Mutating a nanobody against a DUF1090 family protein

The target was a DUF1090 family protein from the Telluria group.

Target sequence: MMQMKTLAVLACFMASGTTQASSATPKDVQAFIRNANACEHFAGEFDGSLSEKRQREIERSVVKHCQAAQKQLEQLSAKYKNDPRVSEIIRAQTNDSVTSFR

Starting nanobody, numbered sequentially along the chain: QVQLVESGGGLVQAGGSLRLSCAASGSISNILAMGWYRQAPGKQRELVAAINRAGKTYYADSVKGRFTISRDNAKNTVYLQMNSLKPGDTAVYYCNLYQIAGGSLEGYWGQGTQVTVSS

All structures and binding effects described here came from computation rather than measurement.

Trial 1. The mutation L32V shortened a CDR1 side chain of the binder that lay against target Ala43 and Phe46. Next to the starting design, the variant was predicted to bind far worse. It could not be placed reliably on the target, so its contacts were unknown. Valine is also hydrophobic, but it branches closer to the backbone and may have lacked the reach or shape to cover this nonpolar patch. Leu32 was kept.

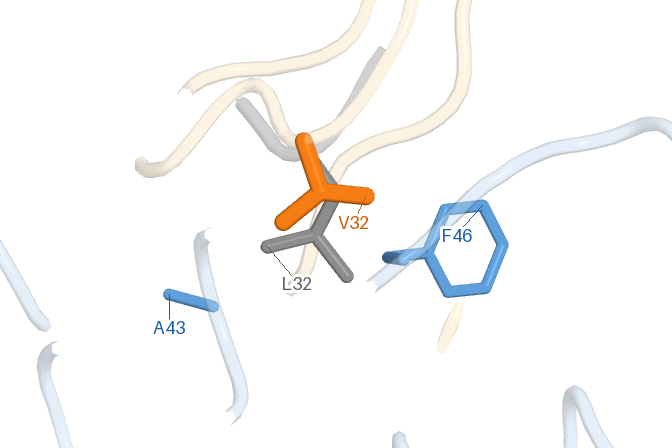
L32V beside target Ala43 and Phe46, with the old side chain in gray, the new one in orange and target residues in blue. These views use one predicted model apiece and draw its polar contacts as dashes; some don't hold up in repeat predictions, and the text doesn't count them.

Trial 2. L32S, N52E and R53Y were made together. Besides Leu32, they replaced CDR2 Asn52, which touched target Phe46 and hydrogen-bonded to the backbone of Gly44 and Phe46, and Arg53, which touched target Ala43 and hydrogen-bonded to Ser97 and Ser100. With this combination, predicted binding got much worse, and no dependable binding mode emerged. Serine offers little nonpolar surface, glutamate cannot donate hydrogen bonds as asparagine does, and tyrosine lacks arginine's flexible reach. Any of these could have mattered, and all three were discarded.

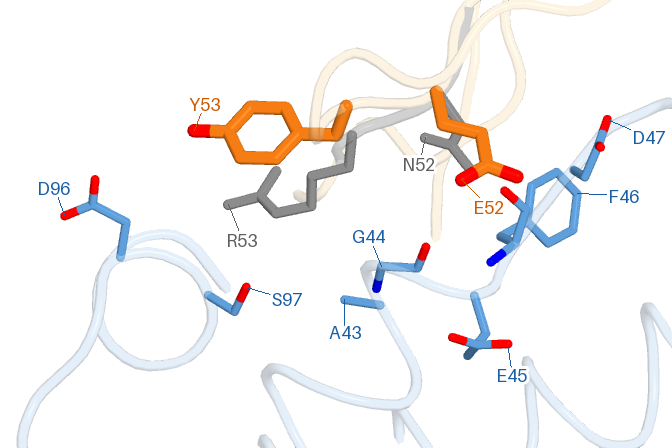
N52E and R53Y, overlaid on the earlier design's pose, near target Ala43, Gly44, Phe46, Asp47 and Ser97.

Trial 3. N52P changed only the binder's Asn52, with its hydrogen bonds to the backbone of target Gly44 and Phe46. The mutation was predicted to hurt binding severely. The variant's position on the target was uncertain, but proline has no hydrogen-bond donor and restricts the backbone, so it probably removed a polar anchor and may also have distorted CDR2. Asn52 stayed.

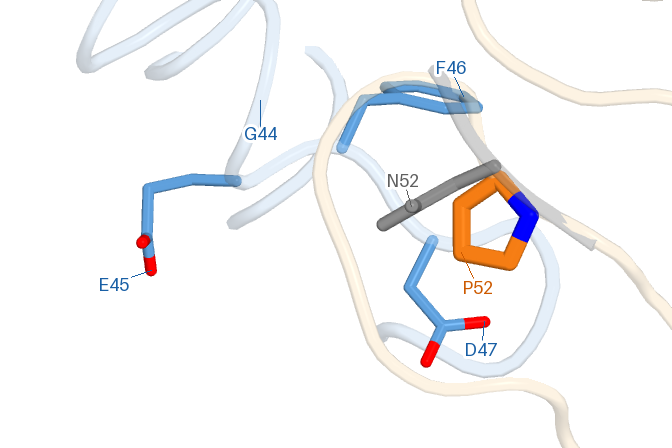
N52P, overlaid on the earlier design's pose, near target Gly44, Glu45, Phe46 and Asp47.

Trial 4. N52L, Y58M and Y98F altered the same asparagine, CDR2 Tyr58, which rested on target Ser49, and CDR3 Tyr98, which rested on target Phe46. Their predicted effect on binding was negative, and the model gave no trustworthy arrangement. Each mutation removed a polar group. The loss of the Asn52 amide was a plausible cause, although the tyrosine replacements could also have contributed. None was retained.

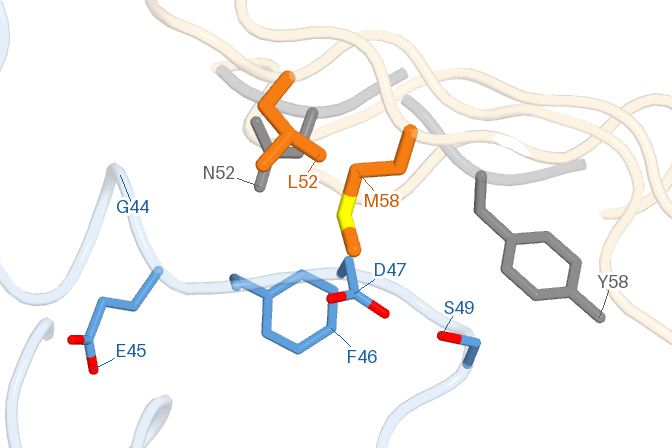
N52L and Y58M with target Gly44, Phe46, Asp47 and Ser49.

Trial 5. I28E, R53S and I100W spanned all three binder CDRs. Ile28 made a backbone hydrogen bond to target Arg102, Arg53 reached target Ala43, Ser97 and Ser100, and Ile100 nestled among target Glu59, Val62, Val63 and Phe101. With these mutations, the modelled complex seemed more loosely bound, and its geometry was unresolved. Tryptophan may have crowded the isoleucine's site, or serine may have fallen short of the arginine's partners, but the effects could not be separated. The set was dropped.

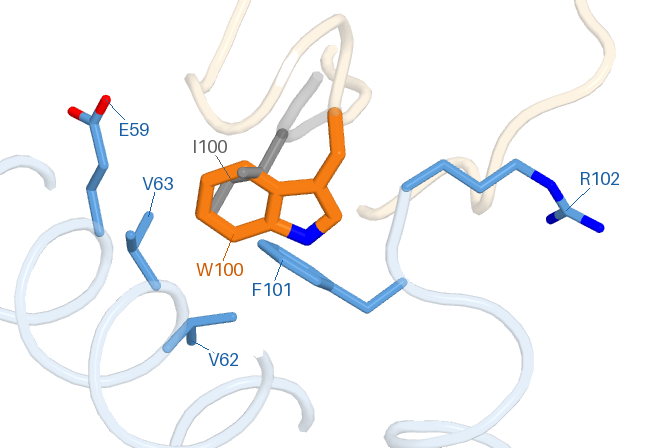
I100W with target Glu59, Val62, Val63, Phe101 and Arg102.

Trial 6. G103T added a side chain to a CDR3 glycine of the binder that only grazed target Glu59, Val63 and Gln67. Recognition of the target was predicted to deteriorate. No reliable complex was obtained, and the glycine's marginal contacts did not explain the loss. The mutation was not adopted.

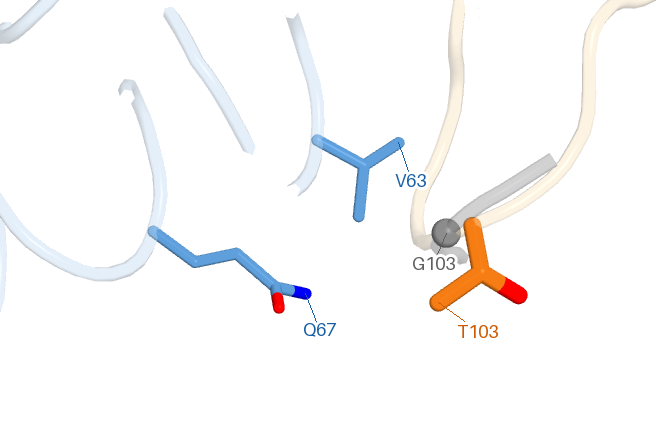
G103T near target Val63 and Gln67.

Trial 7. I100P replaced the binder isoleucine that lay against target Glu59, Val62, Val63 and Phe101. Next to the best design so far, still the starting nanobody, this variant was expected to bind worse. Its placement was uncertain. Together with the tryptophan variant, it suggested that this largely hydrophobic site suited isoleucine's particular shape, though proline might also have bent CDR3. Ile100 remained.

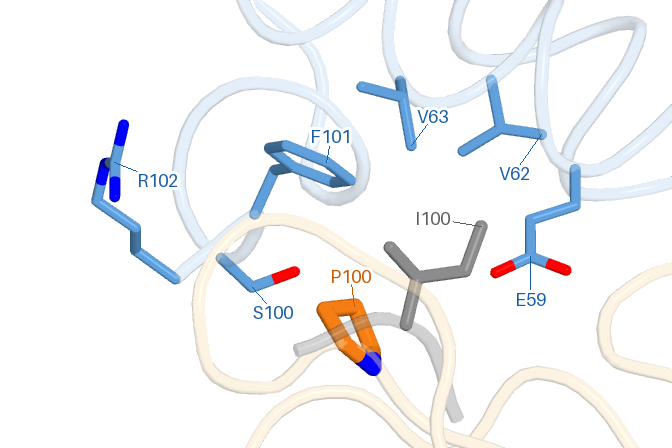
I100P with target Glu59, Val62, Val63 and Phe101.

Trial 8. G102E put an acidic side chain on binder Gly102, a CDR3 residue in faint contact with target Arg102. Predicted binding stayed about where it was. Glu102 formed a hydrogen bond with the arginine, but it ran from backbone to backbone, and no salt bridge appeared. The new charge apparently added little, and the glycine was kept.

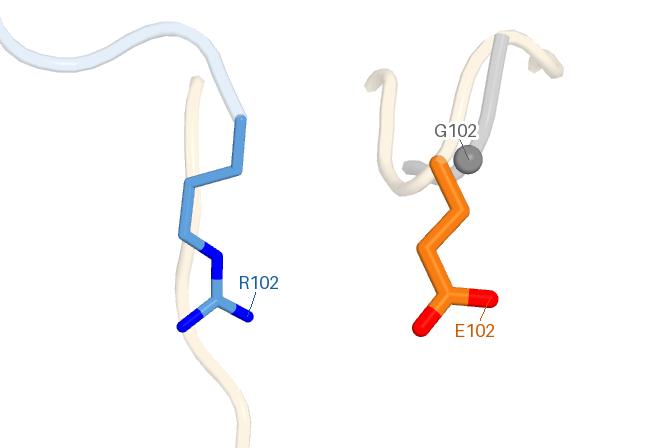
G102E beside target Arg102.

Trial 9. A54Q lengthened a CDR2 residue of the binder that sat against target Gly44. This mutation was predicted to hurt binding, and the variant could not be positioned with confidence. Because glycine has no side chain, a partner can approach the target's helix closely here. Alanine's methyl group probably fitted a gap too narrow for glutamine, and Ala54 was retained.

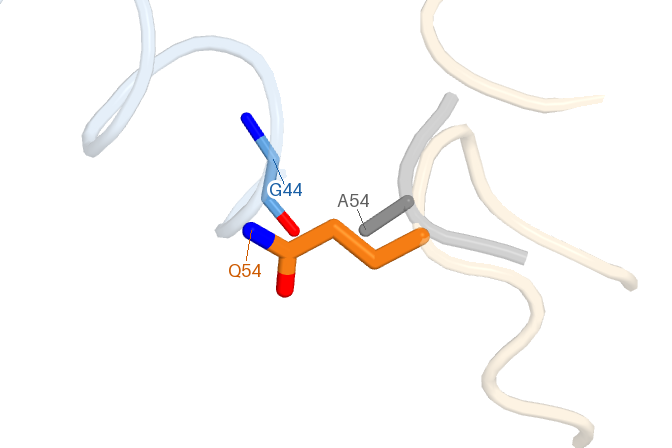
A54Q beside target Gly44.

Trial 10. S29D, L32Y and L105K were combined. In the binder, CDR1 Ser29 touched target Arg102 and hydrogen-bonded to its backbone, while Leu32 covered target Ala43 and Phe46. CDR3 Leu105 lay against target Phe46 and Glu59 and made a backbone hydrogen bond to the latter. The computed effect on binding was strongly negative, with no credible binding mode. Replacing both leucines may have disrupted the nonpolar cover of Phe46, whatever the new charges offered, but no single mutation could be blamed. All were rejected.

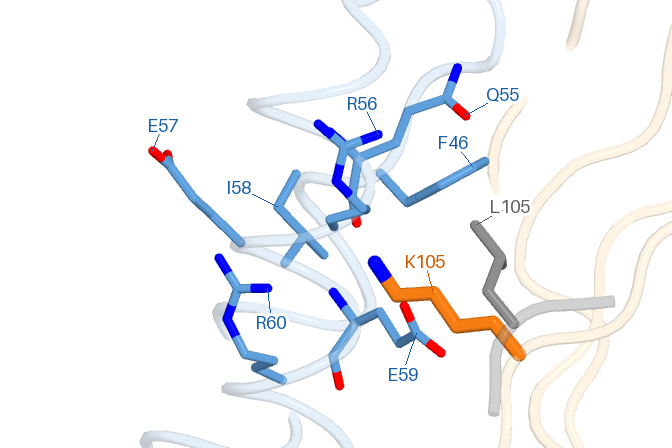
L105K, overlaid on the earlier design's pose, near target Phe46, Arg56 and Glu59.

Trial 11. S104R exchanged a CDR3 serine of the binder that just brushed target Glu59. With this mutation, the predicted complex seemed more tightly bound. Arg104 also made only glancing contact with Glu59, so direct contacts did not account for the gain. Longer-range attraction between the opposite charges was one possibility. The variant became the best design so far.

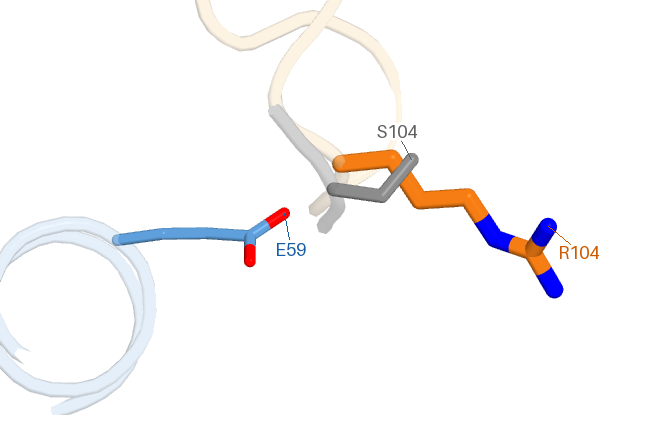
S104R near target Glu59.

Trial 12. N30L, made with Arg104 in place, replaced a CDR1 asparagine of the binder that touched target Phe101. Recognition of the target was predicted to improve greatly. Leu30 kept that contact and extended to target Ser97 and Ser100, while binder Ser29 gained a hydrogen bond to the backbone of Ser100. Meanwhile, binder Arg53 lost its bond to Ser100, and framework Leu47 and CDR2 Tyr58 lost contact with target Ser49. A hydrophobic side chain probably suited the space beside the Phe101 ring so much better than an amide that it outweighed these losses. N30L was carried forward.

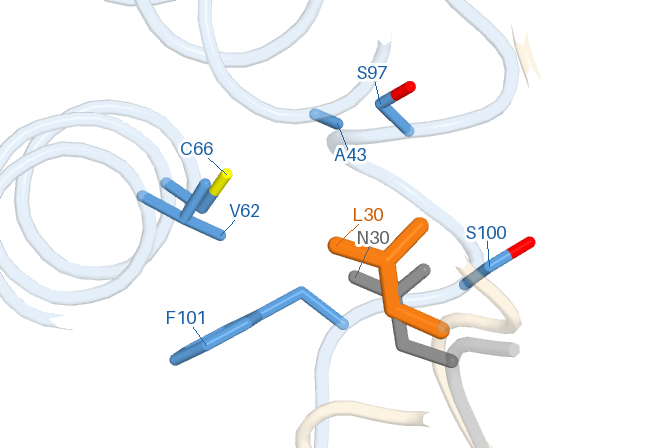
N30L with target Ala43, Val62, Ser97, Ser100 and Phe101.

Trial 13. S29Y, A33S and G103A came next. Binder Ser29 touched target Arg102 and hydrogen-bonded to the backbone of Ser100 and Arg102, CDR1 Ala33 touched target Phe46, and Gly103 skimmed target Glu59, Val63 and Arg102. Next to the best design so far, the variant was predicted to bind better. Tyr29 lay against Arg102 without the serine's hydrogen bonds, Ser33 touched both Phe46 and Asp47 of the target, and Ala103 made a hydrogen bond between its backbone and that of Arg102. Binder Leu30 also reached target Ala43, and binder Leu47 met target Gly48 and Ser49. Binder Asn52 lost its bond to Phe46, while Tyr98 and Ile100 lost contact with target Gly48 and Glu59, respectively. A closer fit along the target's Phe46 to Ser49 loop may have helped, but no one mutation could be credited. All three were kept.

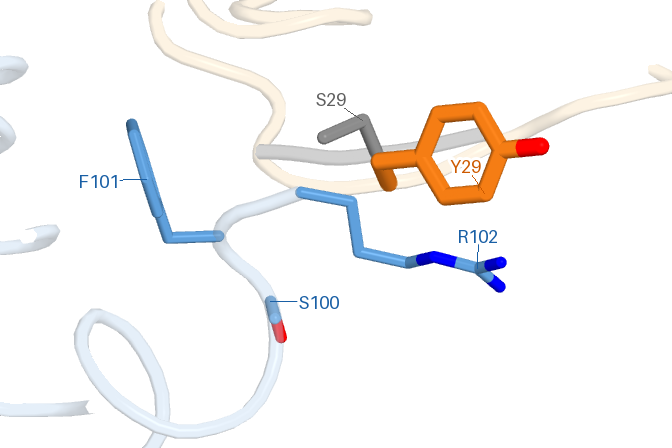
S29Y with target Ser100, Phe101 and Arg102.

Trial 14. S33T added a methyl group to the binder's new serine, which touched target Phe46 and Asp47. Predicted binding got much worse. Thr33 still touched Phe46 but no longer Asp47. Binder Ala50 also lost target Asp47, and binder Leu47 lost target Gly48, although Asn52 regained its bond to the Phe46 backbone. Since alanine and serine had both been accommodated, the branched side chain probably held the target's loop away. Ser33 stayed.

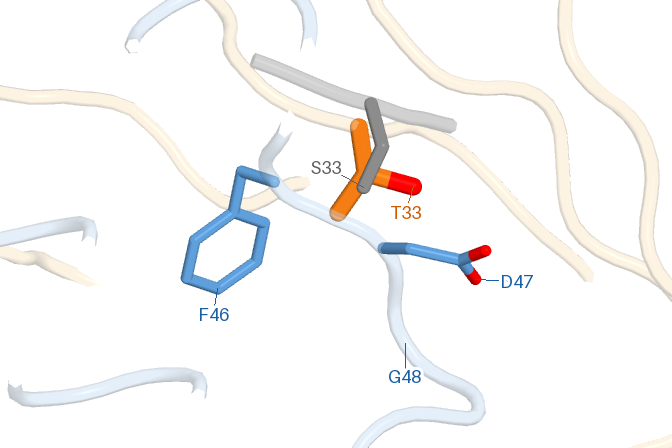
S33T with target Phe46, Asp47 and Gly48.

Trial 15. L32F, N52E and Y58M replaced the binder residues that covered target Ala43 and Phe46, hydrogen-bonded to the Gly44 backbone and touched Ser49, respectively. The combination was predicted to hurt binding badly, and it yielded no dependable structure. The causes could not be separated, but the result fitted the earlier indications that position 32 needed leucine's shape and position 52 a hydrogen-bond donor. The mutations were discarded.

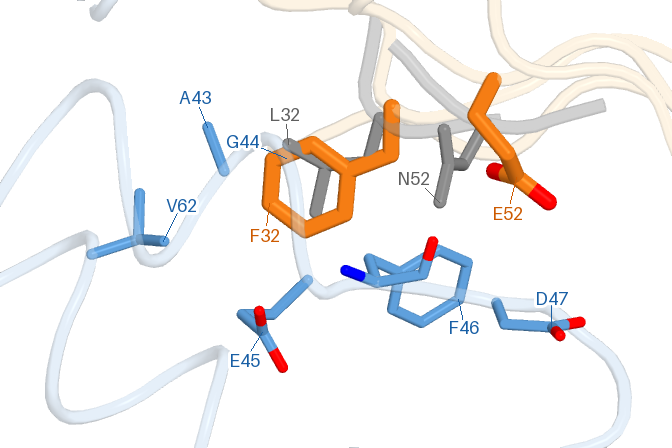
L32F and N52E with target Ala43, Gly44, Phe46 and Asp47.

Trial 16. Y29L removed the binder's aromatic ring from alongside target Arg102. The predicted effect on binding was essentially neutral. Leu29 lay against the same arginine, which suggested that general surface contact sufficed and that the ring was not essential. Tyr29 was retained.

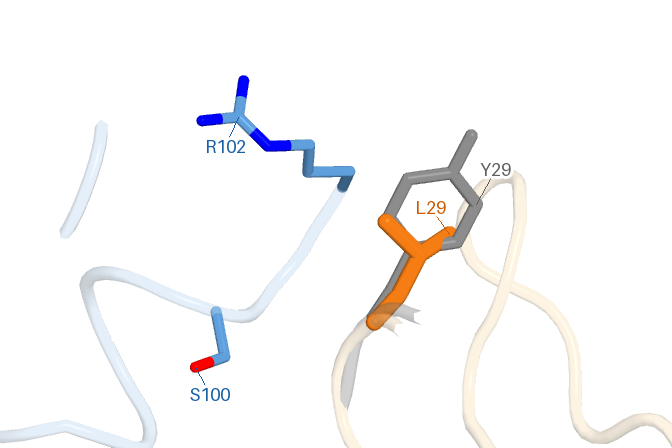
Y29L with target Ser100 and Arg102.

Trial 17. A103V enlarged the binder alanine whose backbone hydrogen-bonded to that of target Arg102. With this mutation, the modelled complex seemed about as tightly bound. Val103 gave up the bond and touched target Val63, perhaps an even trade. Valine resembles threonine in shape, so bulk alone seemed unlikely to explain the earlier G103T result; polarity or the intervening mutations may have mattered. Ala103 stayed.

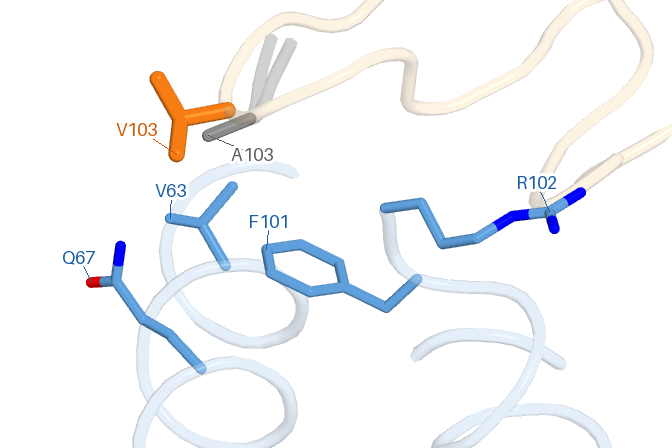
A103V with target Val63, Gln67, Phe101 and Arg102.

Trial 18. A101H changed a CDR3 alanine of the binder that had only slight contact with target Arg102. Recognition of the target was predicted to continue largely unaltered. His101 likewise only brushed the arginine. Binder Ala103 exchanged its backbone bond to Arg102 for contact with target Val63, and binder Ile100 lost target Val62. The histidine seemed to gain no real hold of its own, and it was not adopted.

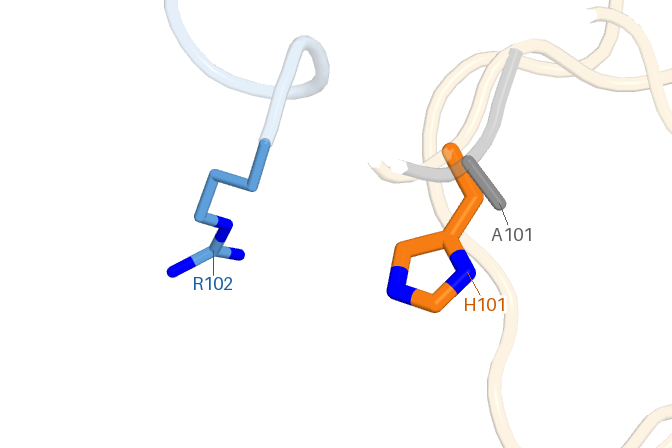
A101H near target Arg102.

The best design overall was that of trial 13, carrying S29Y, N30L, A33S, G103A and S104R. It had a confidently modelled interface and was predicted to bind far better than the starting nanobody.

Final sequence: QVQLVESGGGLVQAGGSLRLSCAASGSIYLILSMGWYRQAPGKQRELVAAINRAGKTYYADSVKGRFTISRDNAKNTVYLQMNSLKPGDTAVYYCNLYQIAGARLEGYWGQGTQVTVSS

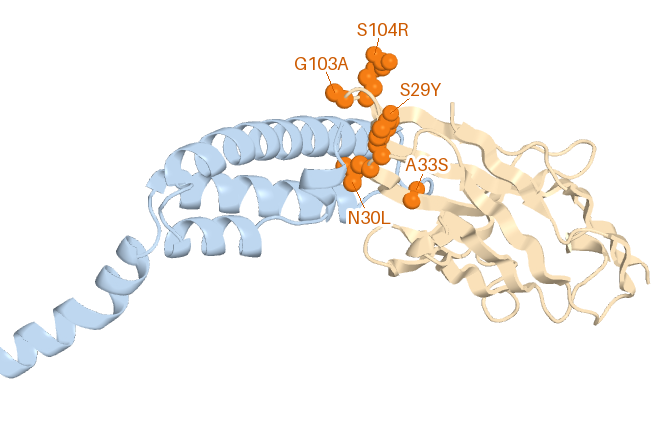
The whole final complex, with the target in pale blue, the binder in pale orange and side chains that differ from the start as orange spheres.

For this target, the predictions favored hydrophobic side chains of the right shape around its Phe46 and Phe101. Binder Leu32, Tyr98 and Leu105 covered Phe46, while Leu30 and Ile100 met Phe101, with Leu30 giving the largest gain from a single mutation. Polar anchoring came from binder Asn52 to the target's Gly44 backbone, from Arg53 to target Ser97, and from the CDR3 backbone to target Glu59 and Arg102, although Arg53, Tyr98 and Leu105 were never changed alone. The predictions also favored small residues at binder positions 33 and 54, and arginine at 104, near target Glu59. Binder positions 29, 101 and 102, beside target Arg102, allowed some variation, and 103 accepted alanine or valine in the later design. The changes they disfavored were shortening Leu32, proline at 52 or 100, threonine at 33, glutamine at 54 and, in the starting design, threonine at 103.